If you want a way into this site, start with an arginine. It sits on a helix of the target, its positive charge set in a surface that is otherwise mostly nonpolar: isoleucine, valine, leucine, methionine and phenylalanine side chains, with a few glycines in a nearby loop. A binder here has to cover a lot of greasy surface and also decide what to do about that charge. The target is a putative bacterial toxin component of the PIN family, a fold best known for RNA-cutting enzymes, and the binder is a nanobody.

Target sequence: MIKIILDSNVIISGIVFGGKPRELLSHIVEGRLTLYLSKFIVDEILEILKRKFKYTQPMLFAVETELLSISVIIEPDNEINYIADDEDDNKILECAVSGGCDYIISGDHHLLSIAKYESIEIKSVSDFLDTI

Starting nanobody: QVQLVESGGGLVQPGGSLRLSCAASGFTVSDFDMAWFRQAPGKEREGVSWLAWFASVRTYVDSVKDRFTISRHNANNTVYLQMNMLKPEDTAIYYCAAAEGFSFDFDPSVIDYWGQGTQVTVSS

The two are predicted to dock like this:
């Protein structure tokens, strides 16, 4: 089973806006891909849904519960400082390395410009959907 | 081909209850955001309730909050609107709708599929 990390904005786009990010999330919800998350990534998603999309506490609890049910939660034990001045993107790398993930899926130029970190490929949503 | 078929409308007294059903074919209701809209005579179509695909998050327009409940029954591929404490101002044609995306303000332009509608009339 393919092991992936999504950046927070890919997940939020799938939840809120639909399109290809939602298609990708549906594969995860249906158990066709294994999503890895950390507490940092989950907390970032909930904070953005609260602040930008005005989700109430019951709505945030429902989203958190679903995220935990469809993913493998890990706590990275090694810091990564590969990307200068982008601690959030480094947190995504830390999670992917700790989980032994095959892919990072992101729209972020900093991550995409790396293309590959160790054995982990970094792809856009569109490019990843084309490979599966 | 996608089809949404509403049923359960009718004439009811103020304070009464109705349960609307929306039977879907051509897609699975748990794969979409599902919604109810309504249109009163001479008015624009307005959102009533939204059931998000992810985590089954439910939203309601303020005028129906605590009176209406949206729900989904995956086994029969059907969405419901339970309408309690009905008022004359709830009189409208009620439409089932499906979308790939969420809409906070019930924007009808994001709706991919519409049902034909079912009449609800609240009158003494």
């Amino acid at each position: 089973m393919i092991k992936i990390i999504l950046d927070s904005n890919v997940i939020i786009s799938g939840i809120v806006f639909g399109g290809k990010p939602r298609e990708l999330l549906s594969h995860i919800v249906e158990g066709r891909l294994t999503l890895y998350l950390s507490k940092f990534i989950v907390d970032e998603i909930l904070e953005i849904l609260k602040r930008k999309f005005k989700y109430t506490q019951p709505m945030l609890f429902a989203v958190e519960t679903e995220l935990l049910s469809i993913s493998v939660i890990i706590e990275p034990d090694n810091e990564i400082n590969y990307i200068a001045d982008d601690e959030d993107d480094n947190k995504i790398l830390e999670c992917a390395v700790s989980g032994g993930c095959d892919y990072i899926i992101s729209g972020d130029h900093h991550l995409l410009s790396i293309a590959k970190y160790e054995s982990i490929e970094i792809k856009s949503v569109s490019d990843f959907l084309d490979t599966i | 081909q996608v089809q949404l078929v509403e049923s359960g409308g009718g004439l009811v007294q103020p304070g009464g209850s109705l349960r609307l059903s929306c039977a879907a074919s051509g897609f699975t209701v748990s794969d979409f955001d599902m919604a109810w809209f309504r249109q009163a005579p001479g008015k624009e179509r307005e959102g009533v309730s939204w059931l998000a695909w992810f985590a089954s998050v439910r939203t309601y327009v303020d005028s129906v909050k605590d009176r209406f409940t949206i729900s989904r029954h995956n086994a029969n591929n059907t969405v419901y609107l339970q309408m309690n404490m009905l008022k004359p101002e709830d009189t409208a044609i009620y439409y089932c709708a499906a979308a790939e995306g969420f809409s906070f303000d019930f924007d009808p332009s994001v709706i991919d599929y519409w049902g034909q509608g079912t009449q609800v009339t609240v009158s003494s």

The structures and the outcomes below are all computed, not measured: each mutant is judged on a predicted model of the complex and how favorable its interface looks. Whether any of these designs binds in reality is unknown. Numbering simply counts along each chain, so it won't match the usual antibody schemes.

The arginine is target R22. In the starting model, binder D33 in CDR1 forms a salt bridge with it, and the backbone of binder E100 in CDR3 hydrogen-bonds to it. In CDR2, binder W53 lies against target R22, L25, S26 and V29, while binder F54 fills a patch made by target I15, V63, E66, L67 and I70. Binder A55, V57 and T59 cover target A62 and M59 nearby, and binder F102 in CDR3 meets target V16. Each mutant below is built on the best design so far.

The first mutant is D31→T, in CDR1. The modelled interface improves, and T31 is carried forward. Binder D31 sits close to target E30, and both are negative. Threonine has no charge and only grazes target R22, so the likeliest reason is relief of that repulsion. Elsewhere, binder W53 gains a side-chain hydrogen bond to the backbone of target G14, and binder F54 reaches target L25.

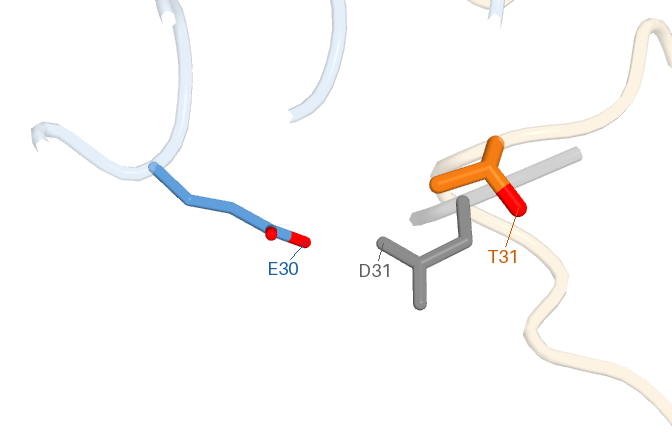
Binder D31→T beside target E30, with the old side chain in gray, the new one in orange and the target residue in blue. Throughout, dashed lines are the polar contacts of just the one model drawn; the text counts only contacts that most of the models share.

Next comes W53→Y, in CDR2. Predicted binding is essentially unchanged, so W53 stays. The tryptophan covers target R22, L25, S26 and V29 and hydrogen-bonds to the backbone of G14 and I15. Tyrosine keeps contact with R22 and L25 and hydrogen-bonds to S26 instead, both its backbone and its side chain. Binder F54 loses L25. Tyrosine is smaller but still aromatic and polar, so the new hydrogen bonds may offset the lost coverage.

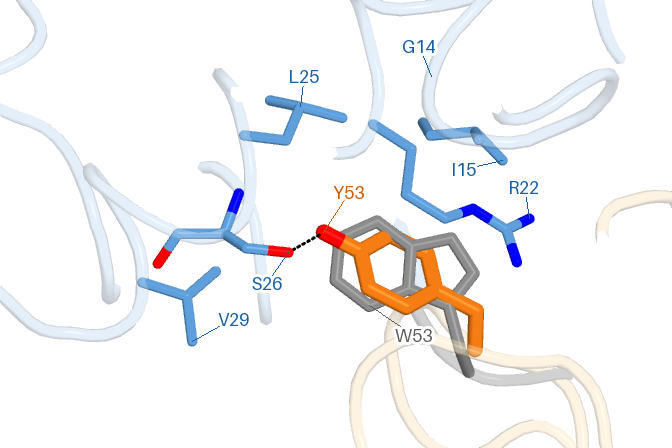
Binder W53→Y with target G14, I15, R22, L25, S26 and V29.

The G101→L mutant puts a bulky nonpolar side chain into CDR3, and the modelled interface neither gains nor loses clearly. G101 stays. The glycine just brushes target V16 and F17, whereas leucine rests firmly on F17. Binder F54 also picks up V29, and the E100 side chain hydrogen-bonds to the backbone of G19. Against that, the salt bridge between binder D33 and target R22 disappears, binder T59 lets go of M59, and binder F102 trades V16 for M59. Gains and losses plausibly cancel.

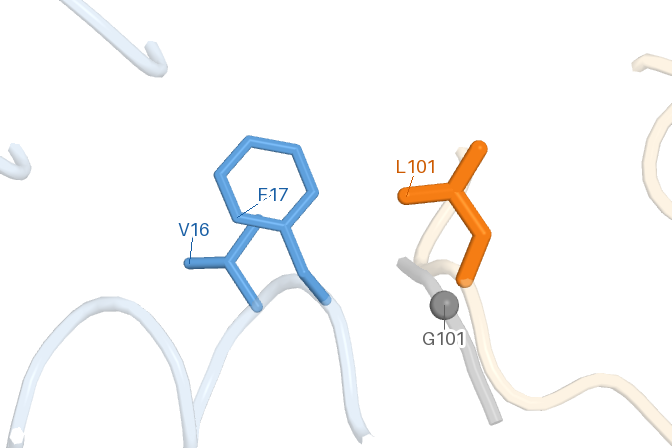
Binder G101→L with target V16 and F17.

With A55→H, in CDR2, the modelled interface deteriorates, so A55 is retained. The small alanine nestles against target A62, V63 and E66. Histidine still touches A62 and V63 but no longer E66, and two contacts go missing elsewhere: the W53 hydrogen bond to the backbone of G14, and T59 against M59. The E100 side chain does gain a hydrogen bond to the backbone of G19. Histidine is larger and more polar than alanine, which probably suits this close-packed spot poorly.

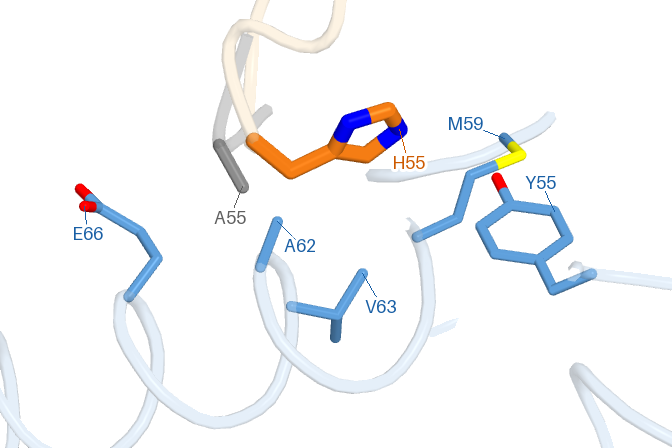
Binder A55→H with target Y55, M59, A62, V63 and E66.

Back in CDR1, the replacement is T31→E. It is predicted to weaken binding, and T31 remains. Threonine makes only slight contact with target R22, while glutamate again places a negative charge near target E30. Binder W53 also loses its hydrogen bond to the backbone of G14. Like-charge repulsion is the simplest reading, and it agrees with what happens when the original D31 is removed.

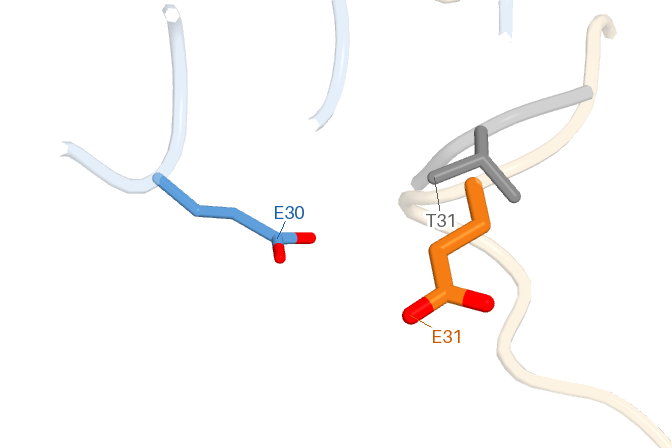
Binder T31→E beside target E30.

D33→N touches the salt bridge itself, and this mutant is predicted to strengthen binding. N33 joins the best design so far. The result is less obvious than it looks, because the aspartate's salt bridge with target R22 is gone and the asparagine hardly contacts that arginine. Binder F102 also loses V16, both the packing and a backbone-to-backbone hydrogen bond. On the other side of the ledger, binder F104 now covers target Y55 and M59, and F54 adds V29. That extra nonpolar contact may compensate, but the contacts alone don't settle why the mutant comes out ahead.

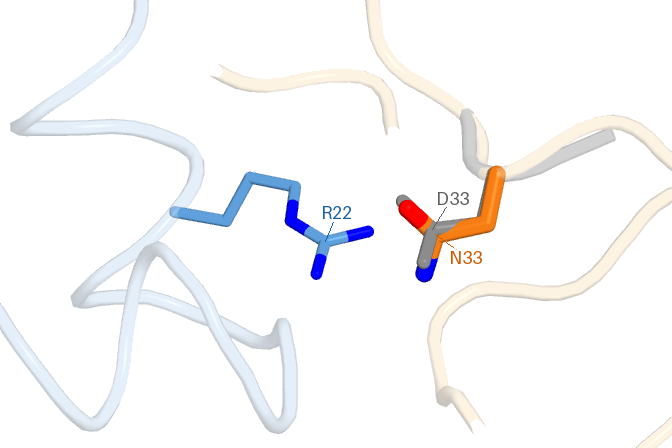
Binder D33→N with target R22.

T31→I tries a nonpolar side chain at the CDR1 position near target E30. There is no clear change in predicted binding, and T31 is kept. Threonine skims target R22 and S26; with isoleucine, the binder's backbone at this position hydrogen-bonds to R22. Both residues are uncharged, so neither brings back the clash with E30, which fits their similar standing.

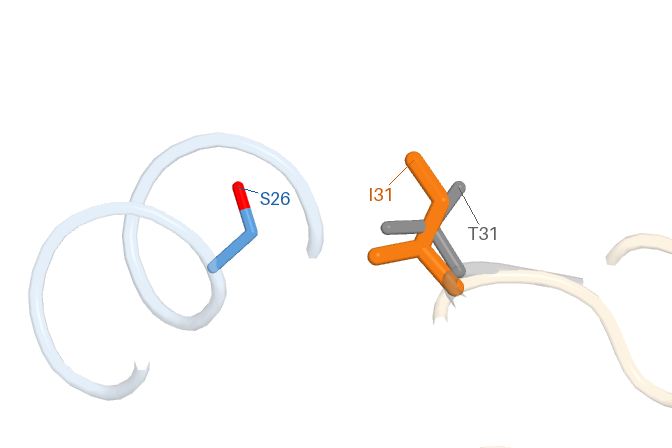
Binder T31→I with target S26.

In CDR3, E100→Q removes a negative charge, and the modelled interface holds level. E100 stays in place. The backbone at position 100 hydrogen-bonds to target R22 with either residue, since that bond doesn't depend on the side chain. The glutamine side chain adds a hydrogen bond to the backbone of G19, yet this brings no visible benefit. The negative charge seems to matter little here.

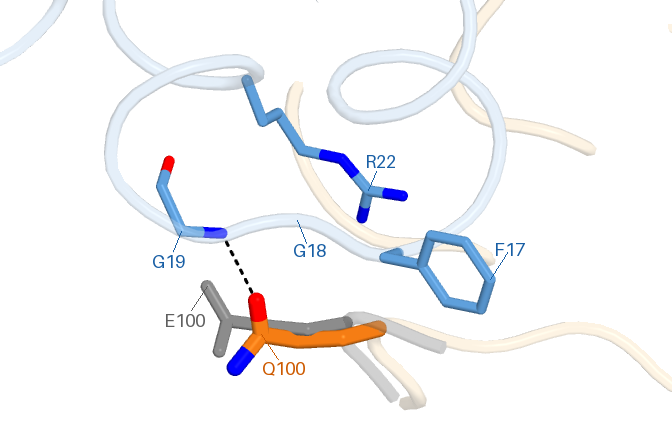
Binder E100→Q with target F17, G18, G19 and R22.

F54→P changes the phenylalanine at the center of CDR2. Predicted binding is weakened severely, and F54 remains. Before the replacement, the ring is in contact with target I15, L25, V29, V63, E66, L67 and I70, more target residues than any other binder side chain reaches. With proline, the model no longer settles on a reliable placement, so there are no new contacts to interpret. Losing the large aromatic side chain is a likely cause.

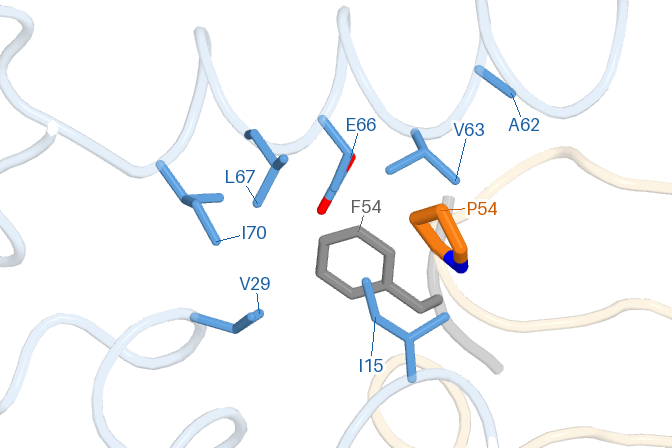
Binder F54→P with target I15, V29, A62, V63, E66, L67 and I70.

The same position is then given a gentler replacement, F54→L. The modelled interface again deteriorates drastically, and F54 is still the residue to keep. Leucine is nonpolar, so greasiness by itself evidently isn't enough in these predictions. The phenylalanine contacts the same broad set of target residues as before, and the leucine mutant likewise has no trustworthy placement. What proline and leucine both lack is the bulk of an aromatic ring, which is the reading that fits both mutants.

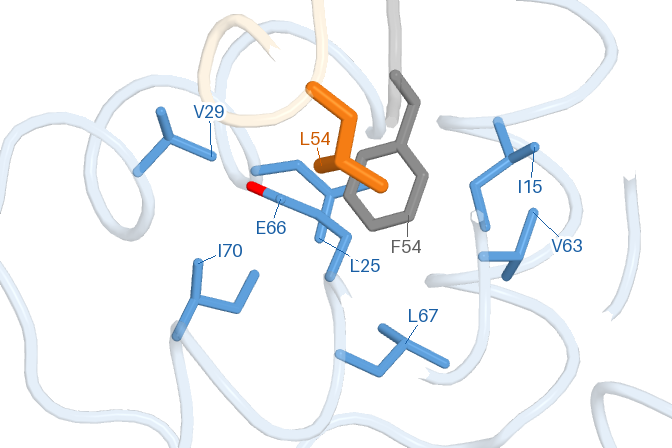
Binder F54→L with target I15, L25, V29, V63, E66, L67 and I70.

F32→H swaps one ring for a more polar one in CDR1. Predicted binding stays about where it was, and F32 is retained. Both the phenylalanine and the histidine make only glancing contact with target R22. A side chain with so little to do at the interface plausibly has little to lose when it changes.

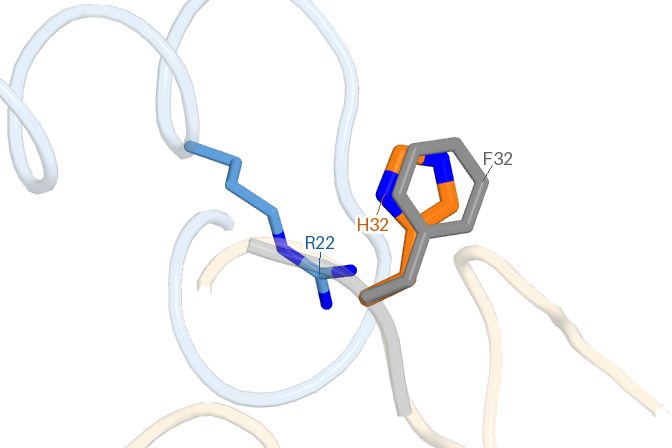
Binder F32→H with target R22.

W53→E returns to the CDR2 tryptophan, this time with an acidic replacement. The mutant is predicted to bind far more weakly, and W53 stays. The tryptophan touches target G14, I15, R22, L25, S26 and V29, and its side chain hydrogen-bonds to the backbone of G14 and I15. With glutamate, the predictions give no dependable arrangement of the two chains. One might hope for a salt bridge with R22, but none can be read from such a model. Tyrosine holds its own here and glutamate doesn't, so an aromatic side chain is probably what the position needs.

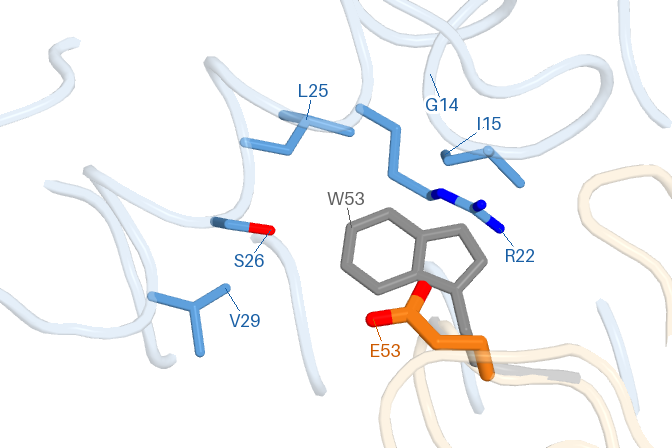
Binder W53→E with target G14, I15, R22, L25, S26 and V29.

V57→I, also in CDR2, is a small step up in size. The modelled interface improves, and I57 enters the best design so far. Both residues sit against target M59, so the list of contacts doesn't change and explains little. Isoleucine is slightly larger and equally nonpolar, so it may simply cover the methionine better.

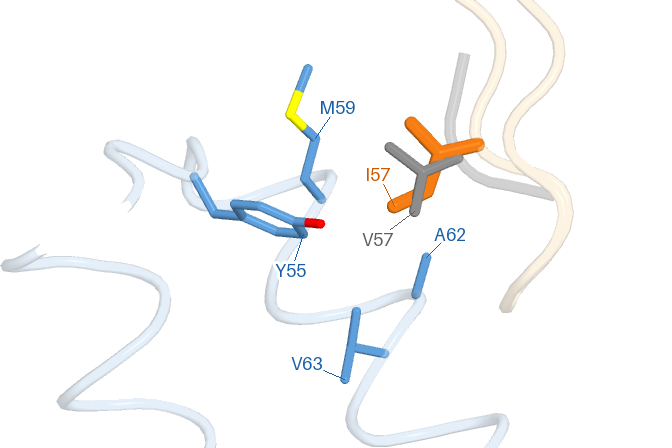
Binder V57→I with target Y55, M59, A62 and V63.

F102→Y adds a hydroxyl to a CDR3 ring. Predicted binding shows no meaningful difference, and F102 is kept. In the current model the phenylalanine has no lasting contact with the target, having lost V16 earlier. Tyrosine only grazes V16 and M59, perhaps too lightly to count.

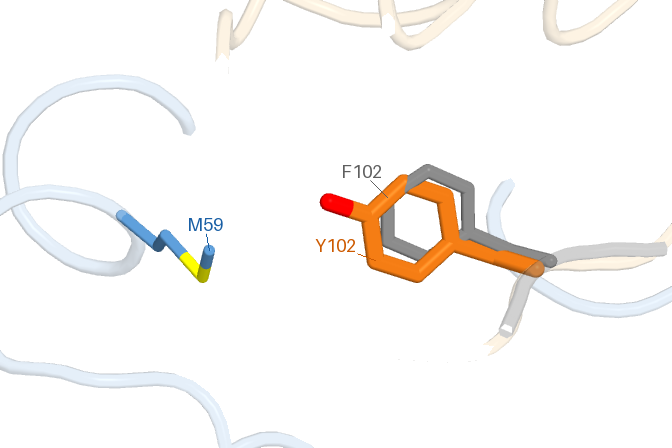
Binder F102→Y with target M59.

A52→L enlarges a CDR2 residue that has no steady contact with the target. This mutant is predicted to strengthen binding, and L52 is carried forward. The leucine itself makes only light contact with target Y55 and M59. More changes around it: binder F102 now rests on M59, and F104 reaches K54. The added nonpolar bulk may help gather side chains around M59, though such light direct contact leaves the cause uncertain.

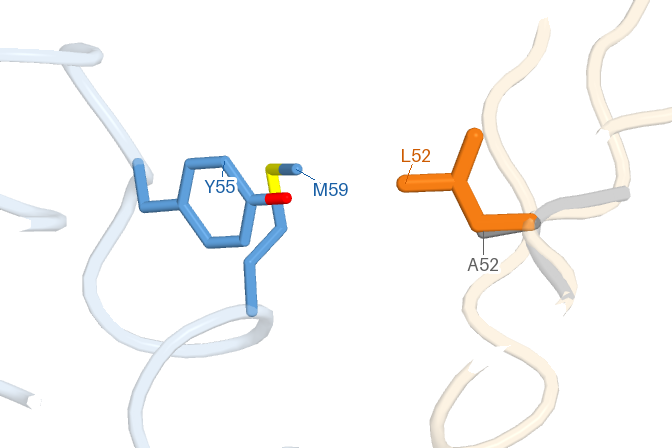
Binder A52→L with target Y55 and M59.

That is the last mutant, and it is the best design overall. It carries D31→T, D33→N, V57→I and A52→L, and its modelled interface is far better than that of the starting nanobody.

Final nanobody: QVQLVESGGGLVQPGGSLRLSCAASGFTVSTFNMAWFRQAPGKEREGVSWLLWFASIRTYVDSVKDRFTISRHNANNTVYLQMNMLKPEDTAIYYCAAAEGFSFDFDPSVIDYWGQGTQVTVSS

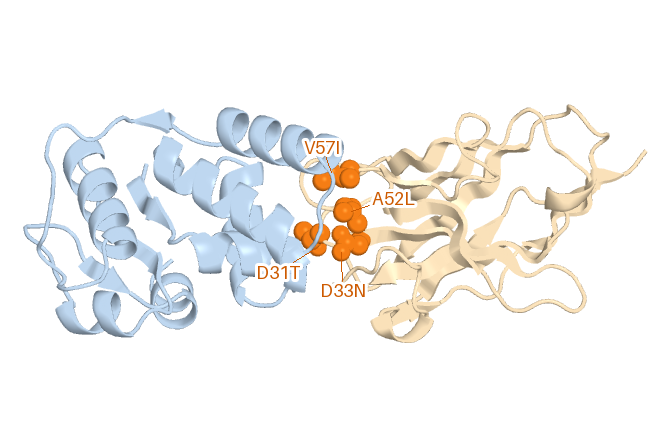
The whole final complex, with the target in pale blue, the binder in pale orange and the side chains that differ from the start as orange spheres.

So what does this target want from a binder? Above all, the predictions favor two aromatic residues in CDR2. Position 54 needs phenylalanine over the patch formed by target I15, L25, V63, E66, L67 and I70; leucine and proline both fail badly there. Position 53 needs an aromatic that can also hydrogen-bond: tryptophan and tyrosine come out level, while glutamate is to be avoided.

Around those two, fit matters. Position 55 favors small alanine over histidine. Position 57 favors isoleucine over valine against M59, and position 52 favors leucine over alanine, although the contacts only partly explain either gain. Binder F104, never varied here, covers K54, Y55 and M59 in the final model and looks worth keeping.

As for charge, keep acids away from position 31, where target E30 is close; threonine and isoleucine do equally well. R22 doesn't demand a salt bridge, since asparagine is preferred to aspartate at position 33, for reasons that remain unclear. Backbone hydrogen bonds from T31 and E100 still meet that arginine in the final model. Positions 32, 100, 101 and 102 tolerate the replacements tried, which makes them reasonable places to adjust other properties of the binder.